A nanobody against an XRE-family transcriptional regulator

The surface we are looking at is a loop and the start of the helix that follows it, where prolines and a leucine lie among charged side chains. It belongs to a transcriptional regulator with an XRE-family helix-turn-helix domain, from Methylobacteriaceae, and our binder is a nanobody of 113 residues. Nothing here is measured: the structures are computed, and the effect of each replacement is inferred from how a prediction rates the interface.

Here is the target, possibly one domain of the full protein: MTPDDFKAWRLALGFSQQEAADRLGVSRGSVENYERGHRREDHRPVEIPLPIERSCQAVALEEADKRGDVKLLTGELKARVLRMSELLRERKVKA

And here is the starting binder: EVQLVESGGGVVQPGGSLRLSCVASRIILSNSAKAWYRQTPGNQRDWLATITSDGKTGYADSVKGRFTVSRDNAKNTVYLQMNSLRPEDTALYYCRDDRYQYWGQGTLVTVSS

Predicted starting complex, target first:
Amino acid sequence: MTPDDFKAWRLALGFSQQEAADRLGVSRGSVENYERGHRREDHRPVEIPLPIERSCQAVALEEADKRGDVKLLTGELKARVLRMSELLRERKVKA
Amino acid sequence: EVQLVESGGGVVQPGGSLRLSCVASRIILSNSAKAWYRQTPGNQRDWLATITSDGKTGYADSVKGRFTVSRDNAKNTVYLQMNSLRPEDTALYYCRDDRYQYWGQGTLVTVSS
Repeated sequence: MTPDDFKAWRLALGFSQQEAADRLGVSRGSVENYERGHRREDHRPVEIPLPIERSCQAVALEEADKRGDVKLLTGELKARVLRMSELLRERKVKA
Repeated sequence: EVQLVESGGGVVQPGGSLRLSCVASRIILSNSAKAWYRQTPGNQRDWLATITSDGKTGYADSVKGRFTVSRDNAKNTVYLQMNSLRPEDTALYYCRDDRYQYWGQGTLVTVSS
């Protein structure tokens, strides 16, 4: 997950940086660093951790469900949901 | 379970050089961002250098120009080349994977006259 991917995720959901932080369980400073790609004070490069990437996907899925808006499902998350939907449909048809 | 193993520490004289290695287990993506830290007794771990997933590097001011981080993705290994070593570089050196958030066990570097 790149800094641009993270920002696109946040803006697609209509979240402020603080709202994204609250939903991910991190500080707003962490969200700022994820979108910038480094810490401001020492320019230390920042990688988005795997748990944060997974949390972004979970939040997008939750919001798409709550709002009834499948356009919030993009990229690998969308592809995974489509595959799982087909598997669930096949199981129901065969049962 | 050990995900990162540092090696290459030892005793060197001031002005000497060492190369540290950090071998990651195969469950860690070979290009995931890695960082080097060091710690002296009673202090927090200090960030030294990072190599990102896209190959960008960053260094703390205290080591810039003396230390170089590099990566060999085929060997799942990250290196820290340390040149012009000083007594204040004496510390336990740690490798960290920033994506998976694992730490290694550390390798000791002692710089003494």

Numbering runs sequentially along each chain, with no antibody scheme. At the outset, the binder's framework Trp47 lies against target Arg44 and Pro45, and its CDR2 residues Thr50 and Thr52 also rest on that proline. Ala33, in CDR1, meets target Glu47. From CDR3, Arg99 engages target Leu50 and Glu53, Tyr100 touches Leu50, and Gln101 touches Pro49. Each round makes replacements in the best binder so far, the incumbent, and is judged against it.

1. We begin in CDR3 with Asp98Glu, and this variant is predicted to keep about the same affinity. The aspartate only grazes target Glu47 and Pro49, and the glutamate, with the same charge and one more methylene, does likewise. The starting design remains the incumbent.

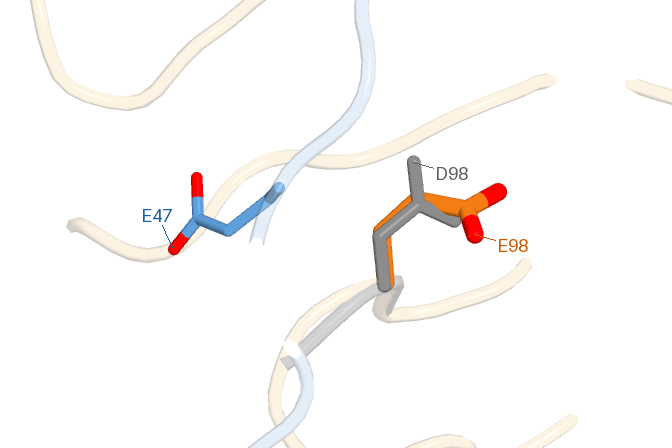
Asp98Glu beside target Glu47, with the old side chain gray, the new one orange and target residues blue, as in all the close-ups. Throughout, dashed lines are the polar contacts of just the one model drawn; a bond that most other predictions lack is treated as absent in the text.

2. Arg99Thr with Tyr100Pro, both in CDR3, leaves the modelled hold on the target much looser. Arg99 has a salt bridge to target Glu53 and a backbone-to-backbone hydrogen bond with Leu50, and both old side chains lie on that leucine. The variant finds no reliable pose. Threonine cannot replace the charge and proline constrains the backbone, so either could be responsible, and we keep neither.

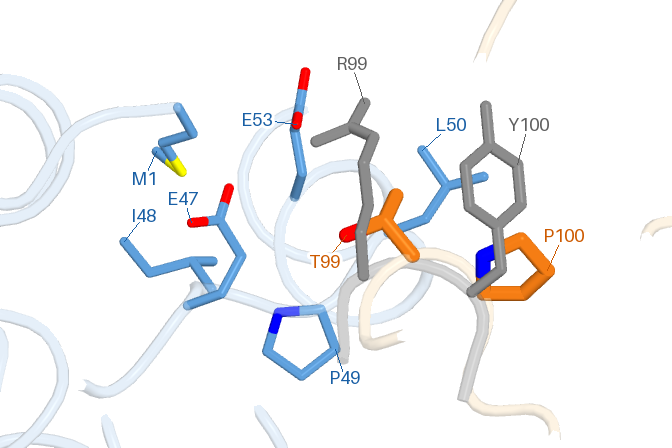
Arg99Thr and Tyr100Pro laid onto the incumbent's pose, near target Pro49, Leu50 and Glu53.

3. With Ala33Gly in CDR1, the predicted grip is tighter than before. Where the alanine simply leans on target Glu47, the glycine hydrogen-bonds to it through its backbone. The binder's Ser53 gains a backbone hydrogen bond to the same glutamate, and Asp98 and Arg99 close against it. Removing a methyl group apparently lets Glu47 settle among the binder's loops. This is our new incumbent.

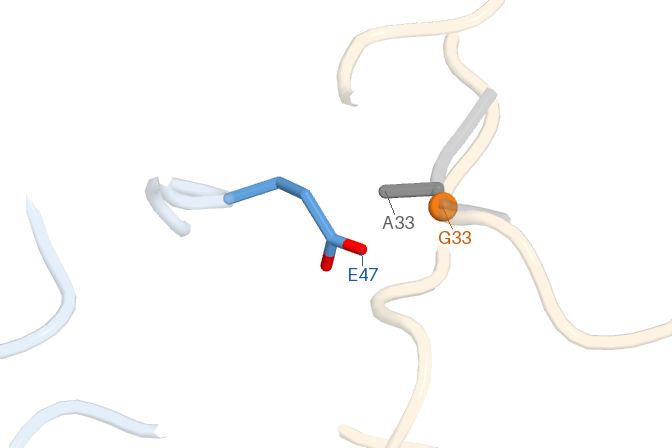
Ala33Gly beside target Glu47.

4. For Ser32Arg in CDR1 with Ser53Arg in CDR2, the computed binding outcome is a large loss. Ser32 only brushes target Glu47, while Ser53 hydrogen-bonds to it through backbone and side chain. Arginines might seem natural partners for an acid, yet no dependable pose emerges, perhaps for lack of room. The incumbent stands.

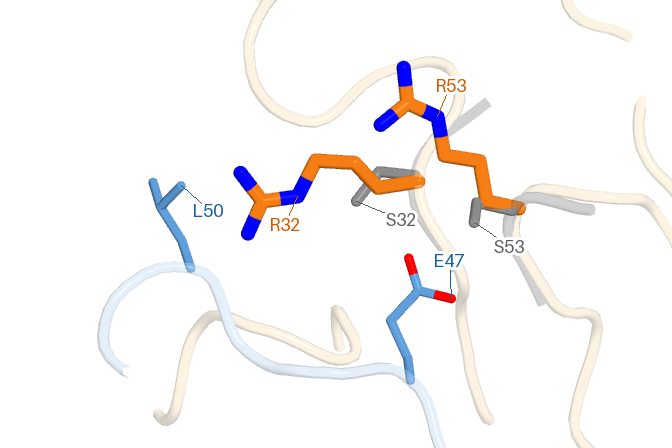
Ser32Arg and Ser53Arg laid onto the incumbent's pose, near target Glu47 and Leu50.

5. The Arg99Trp variant is predicted to lose affinity. The indole covers target Pro49, Leu50 and Pro51, and the residue hydrogen-bonds to Glu47, but the salt bridge to Glu53 and the backbone bond with Leu50 are gone. Neighbours shift too: the binder's Tyr100 slides from Leu50 to Pro51, and its Trp47 leaves Pro45. The new packing seems not to repay the lost anchoring, so Arg99 stays.

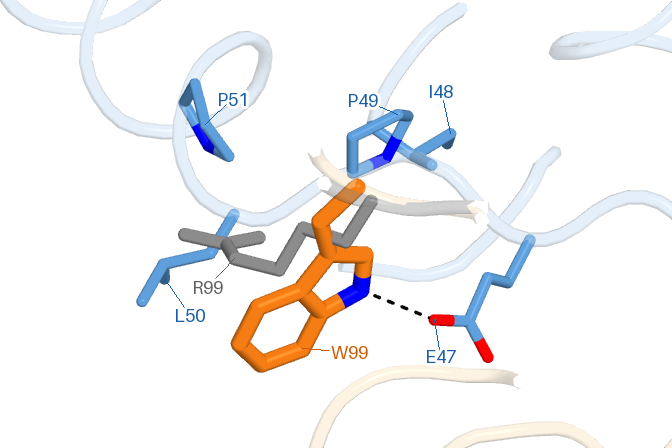
Arg99Trp with the incumbent laid onto the variant's pose, near target Glu47, Pro49, Leu50 and Pro51.

6. Gly33Lys with Arg99Tyr leaves the predicted hold much looser. The binder abandons its contacts from these positions to target Glu47, Leu50 and Glu53 and docks elsewhere, with Lys33 forming a salt bridge to Asp65 and Tyr99 lying on Asp65 and Lys66. If even alanine crowds Glu47, lysine plausibly crowds it more, though the pair cannot prove that. We drop both.

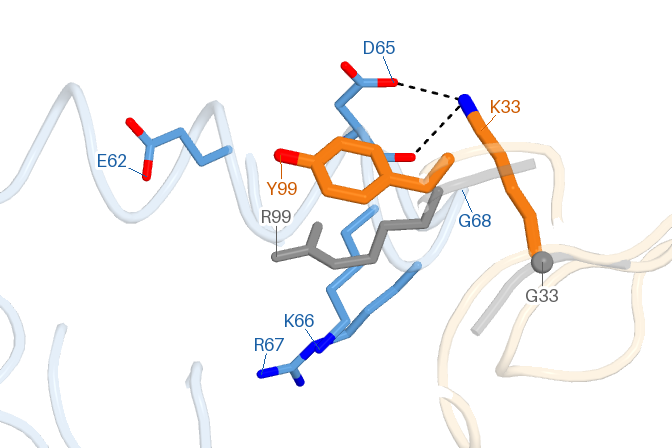
Gly33Lys and Arg99Tyr with the incumbent laid onto the variant's pose, near target Asp65 and Lys66.

7. With Ser53Phe and Gly58Ser, both in CDR2, the modelled grip is far looser than before. Phenylalanine has no hydroxyl to offer target Glu47, and serine adds a side chain where glycine just skims Pro45. No credible pose remains to tell us which matters more, and the incumbent is unchanged.

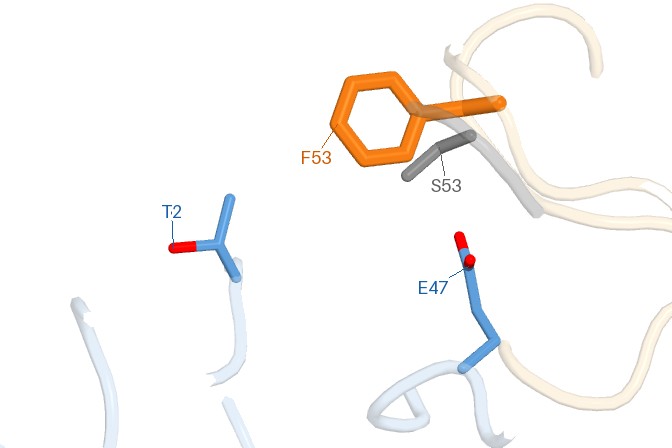
Ser53Phe laid onto the incumbent's pose, near target Thr2 and Glu47.

8. For Thr50Val with Asp98Asn, the predicted outcome is a heavy loss. Thr50 rests on target Pro45 and Asp98 on Glu47, and the variant cannot be placed with confidence. Both replacements nearly preserve shape, one removing a hydroxyl and the other a charge, so polar character may matter at one or both sites. Neither goes forward.

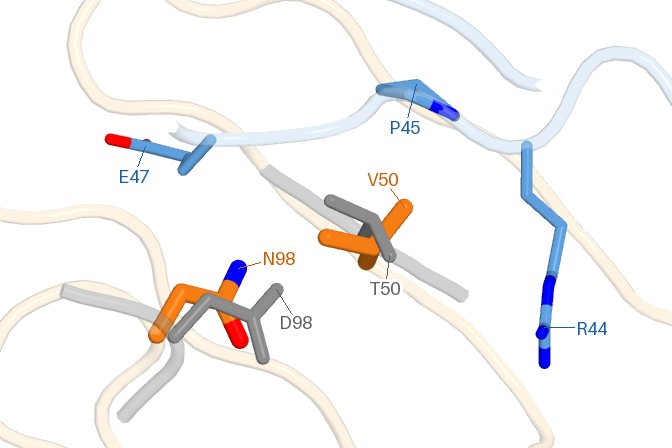
Thr50Val and Asp98Asn near target Arg44, Pro45 and Glu47.

9. Ser32Arg, now alone, is predicted to lose a great deal of affinity. The serine makes only glancing contact with target Glu47, yet arginine here is enough to leave the pose unresolved. Its bulk may disturb the neighbouring Gly33, although the contacts do not show a cause. We keep the serine.

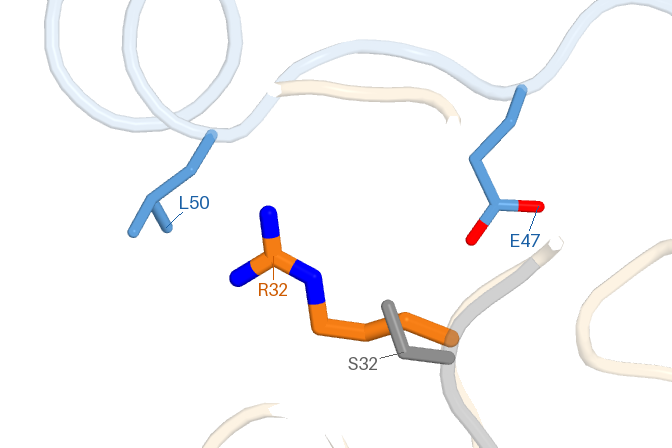
Ser32Arg laid onto the incumbent's pose, near target Glu47 and Leu50.

10. Ser53Thr with Gly58Phe leaves the computed hold much looser. Threonine retains a hydroxyl, but it makes no lasting contact in place of the serine's hydrogen bonds to target Glu47, and the binder's Asp98 lets go of that residue too. Phe58 does press on Pro45, and the binder's Trp47 reaches Asp42. This looks like a poor exchange for the bonds to Glu47, and we keep the incumbent.

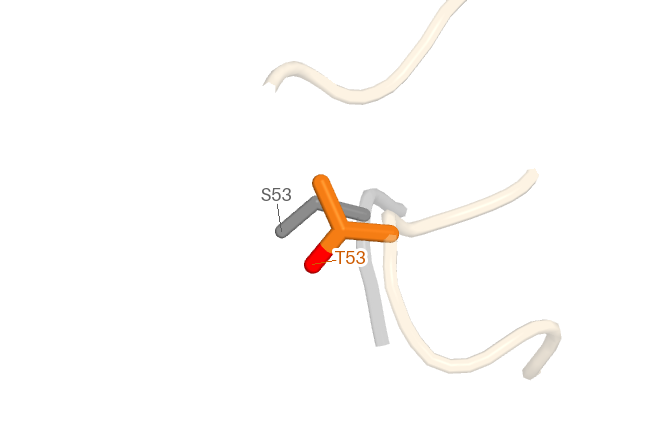
Ser53Thr with the incumbent laid onto the variant's pose, and no target residue near enough to draw.

11. With Gly33Arg and Arg99His, the predicted grip is much looser than before. One replacement puts a long side chain where the backbone bonds to target Glu47, and the other shortens and largely neutralizes the partner of Glu53. There is no trustworthy pose, we cannot separate the causes, and both are discarded.

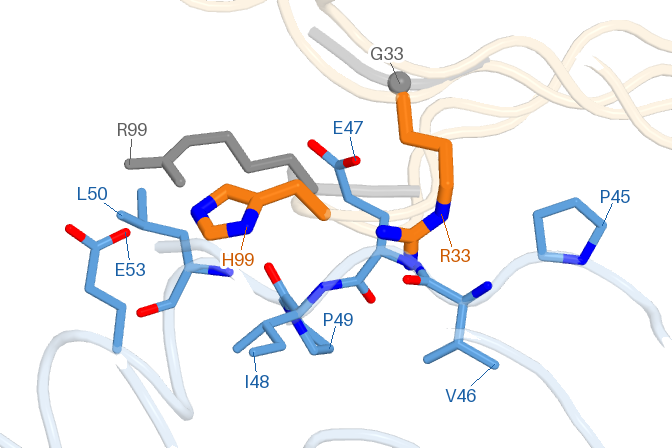
Gly33Arg and Arg99His laid onto the incumbent's pose, near target Glu47, Leu50 and Glu53.

12. For Thr57Ile in CDR2 with Asp98Glu, the modelled binding outcome is a gain. Ile57 skims target Pro45 just as the threonine does, and Glu98 lies against Glu47 just as the aspartate does, so the contacts offer no explanation. Asp98Glu makes no clear difference in round 1, but that binder still has Ala33, so we cannot simply credit the isoleucine. Both enter the incumbent.

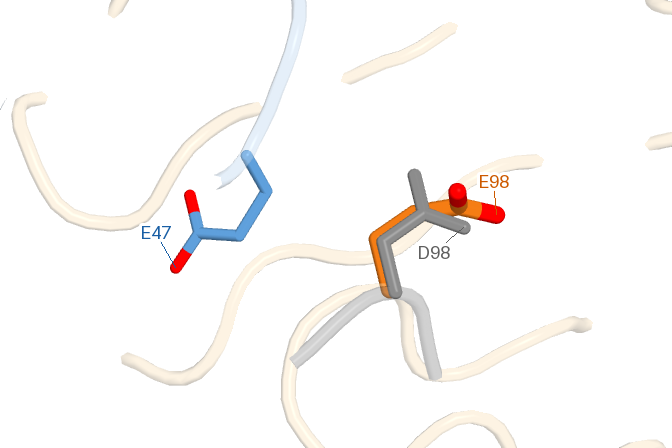
Asp98Glu beside target Glu47.

13. The Thr50Trp variant is expected to lose much of its affinity. Threonine sits directly against target Pro45, and with tryptophan there the binder has no convincing pose. Aromatic rings often stack well on proline, but this spot probably has no space for one. Thr50 stays.

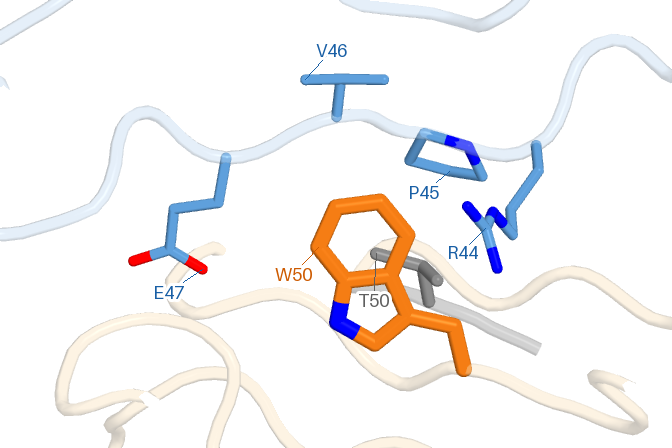
Thr50Trp near target Arg44, Pro45, Val46 and Glu47.

14. Gly58Tyr leaves the predicted hold far looser. The ring makes firmer contact with target Pro45 than glycine does, and the binder's Tyr37 gains a hydrogen bond to Arg44. But although Thr52 now touches Glu47, Gly33 loses its hydrogen bond to that glutamate, and Glu98 and Arg99 come away from it. Bulk here seems to lever the binder off Glu47, so we retain the glycine.

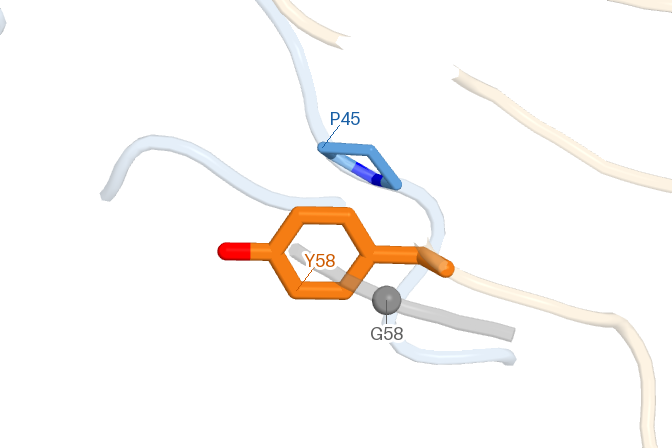
Gly58Tyr beside target Pro45.

15. With Glu98Tyr and Arg99Asn, the computed grip is much looser than before. The binder takes a different pose: Tyr98 lies on target Gly37, His38 and Pro45, and Asn99 on Thr2 and Asp4. Their former contacts with Glu47, Leu50 and Glu53 are gone, and the new ones apparently cannot substitute. The incumbent holds.

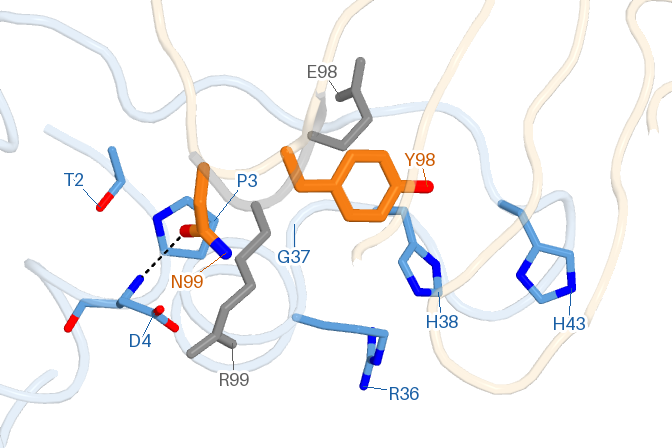
Glu98Tyr and Arg99Asn with the incumbent laid onto the variant's pose, near target Thr2, Asp4, Gly37 and His38.

16. For Lys56Gln in CDR2 with Arg99Ile, the predicted outcome is a large loss. The binder again reorients, with position 56 moving from target Pro45 to His43, and position 99 trading its backbone bond with Leu50 for one with Asp4. Isoleucine has no polar group for Glu53, which may contribute, but two positive charges vanish at once. We take neither replacement.

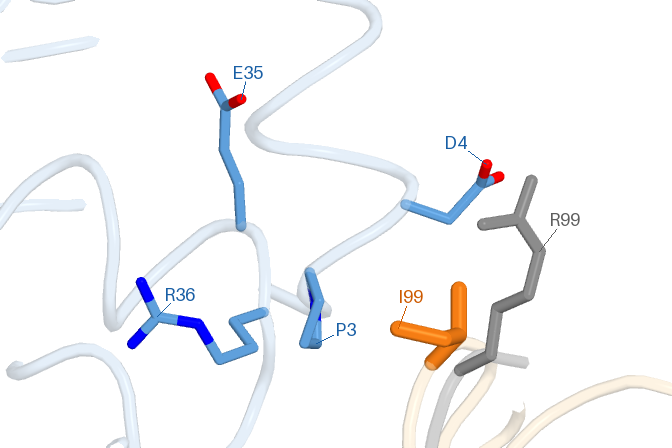
Arg99Ile with the incumbent laid onto the variant's pose, near target Pro3, Asp4, Glu35 and Arg36.

17. The variant with Asn31Lys in CDR1 and Arg99Tyr is predicted to gain affinity. Position 31 has no persistent target contact before or after. Tyr99 gives up the arginine's contact with target Glu47 but preserves the backbone bond with Leu50, lies along Pro49, Leu50 and Glu53, and exchanges the salt bridge for a hydrogen bond to Glu53. That combination is a plausible source of the gain, though Lys31 may help indirectly, and it suggests that Lys33 is the trouble in round 6. Both replacements join the incumbent.

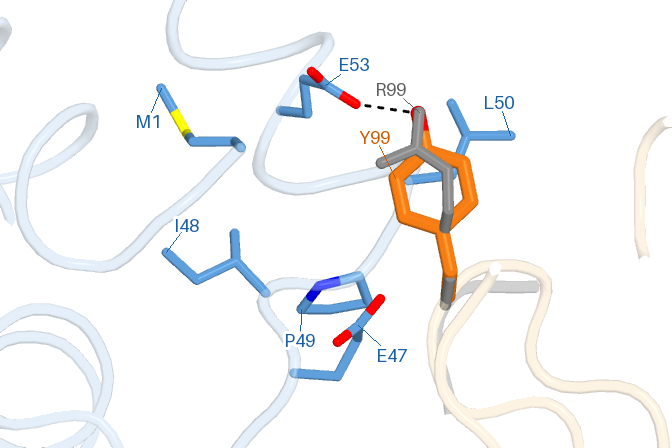
Arg99Tyr near target Glu47, Pro49, Leu50 and Glu53.

18. Thr50Val with Glu98Tyr leaves the modelled hold much looser. In an altered pose, Val50 touches target His43 as well as Pro45, and Tyr98 leaves Glu47 for Gly37, His38 and Pro45. The tyrosine finds the same partners in round 15, hinting that it drives the shift, but Val50 also appears in the loss of round 8. Neither is kept.

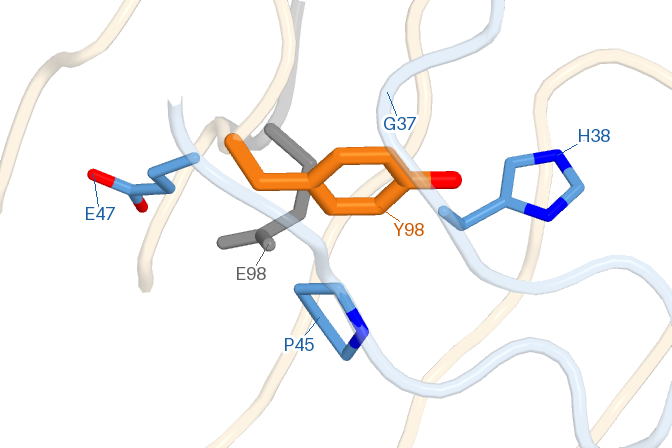
Thr50Val and Glu98Tyr shown at position 98, with the incumbent laid onto the variant's pose, near target Gly37, His38, Pro45 and Glu47.

The best design overall is therefore the one from round 17, carrying Asn31Lys, Ala33Gly, Thr57Ile, Asp98Glu and Arg99Tyr. Its interface is modelled with confidence, and it is predicted to bind far better than the start.

Here is its sequence: EVQLVESGGGVVQPGGSLRLSCVASRIILSKSGKAWYRQTPGNQRDWLATITSDGKIGYADSVKGRFTVSRDNAKNTVYLQMNSLRPEDTALYYCRDEYYQYWGQGTLVTVSS

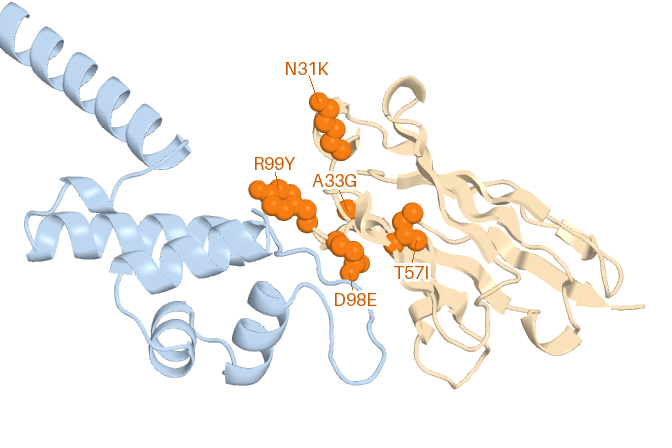
The final complex, with the target pale blue, the binder pale orange and side chains that differ from the start as orange spheres.

So what does this target want? The predictions favor, first, room and hydrogen bonds for its Glu47, supplied by the binder's Gly33 and Ser53, with small Ser32 next door and an acidic residue at 98 alongside. Second, they favor modest packing around target Pro45, from the binder's Trp47, Thr50, Thr52 and Lys56, with glycine left at 58. In the final model that lysine also hydrogen-bonds to target His38 and the backbone of Gly37. Third, they favor a residue at binder position 99 that maintains the backbone bond to target Leu50 and reaches Glu53 with a polar tip. Arginine does this, and tyrosine does it while also covering Pro49, with the binder's Tyr100 and Gln101 completing that patch.

The predictions disfavor arginine at binder position 32, tryptophan at 50 or 99, and tyrosine at 58, each tested alone. From paired replacements they also caution against long basic side chains at 33, departures from serine at 53, valine at 50 and tyrosine at 98. Above all, they disfavor extra packing bought at the cost of the hydrogen bonds to target Glu47 and Leu50.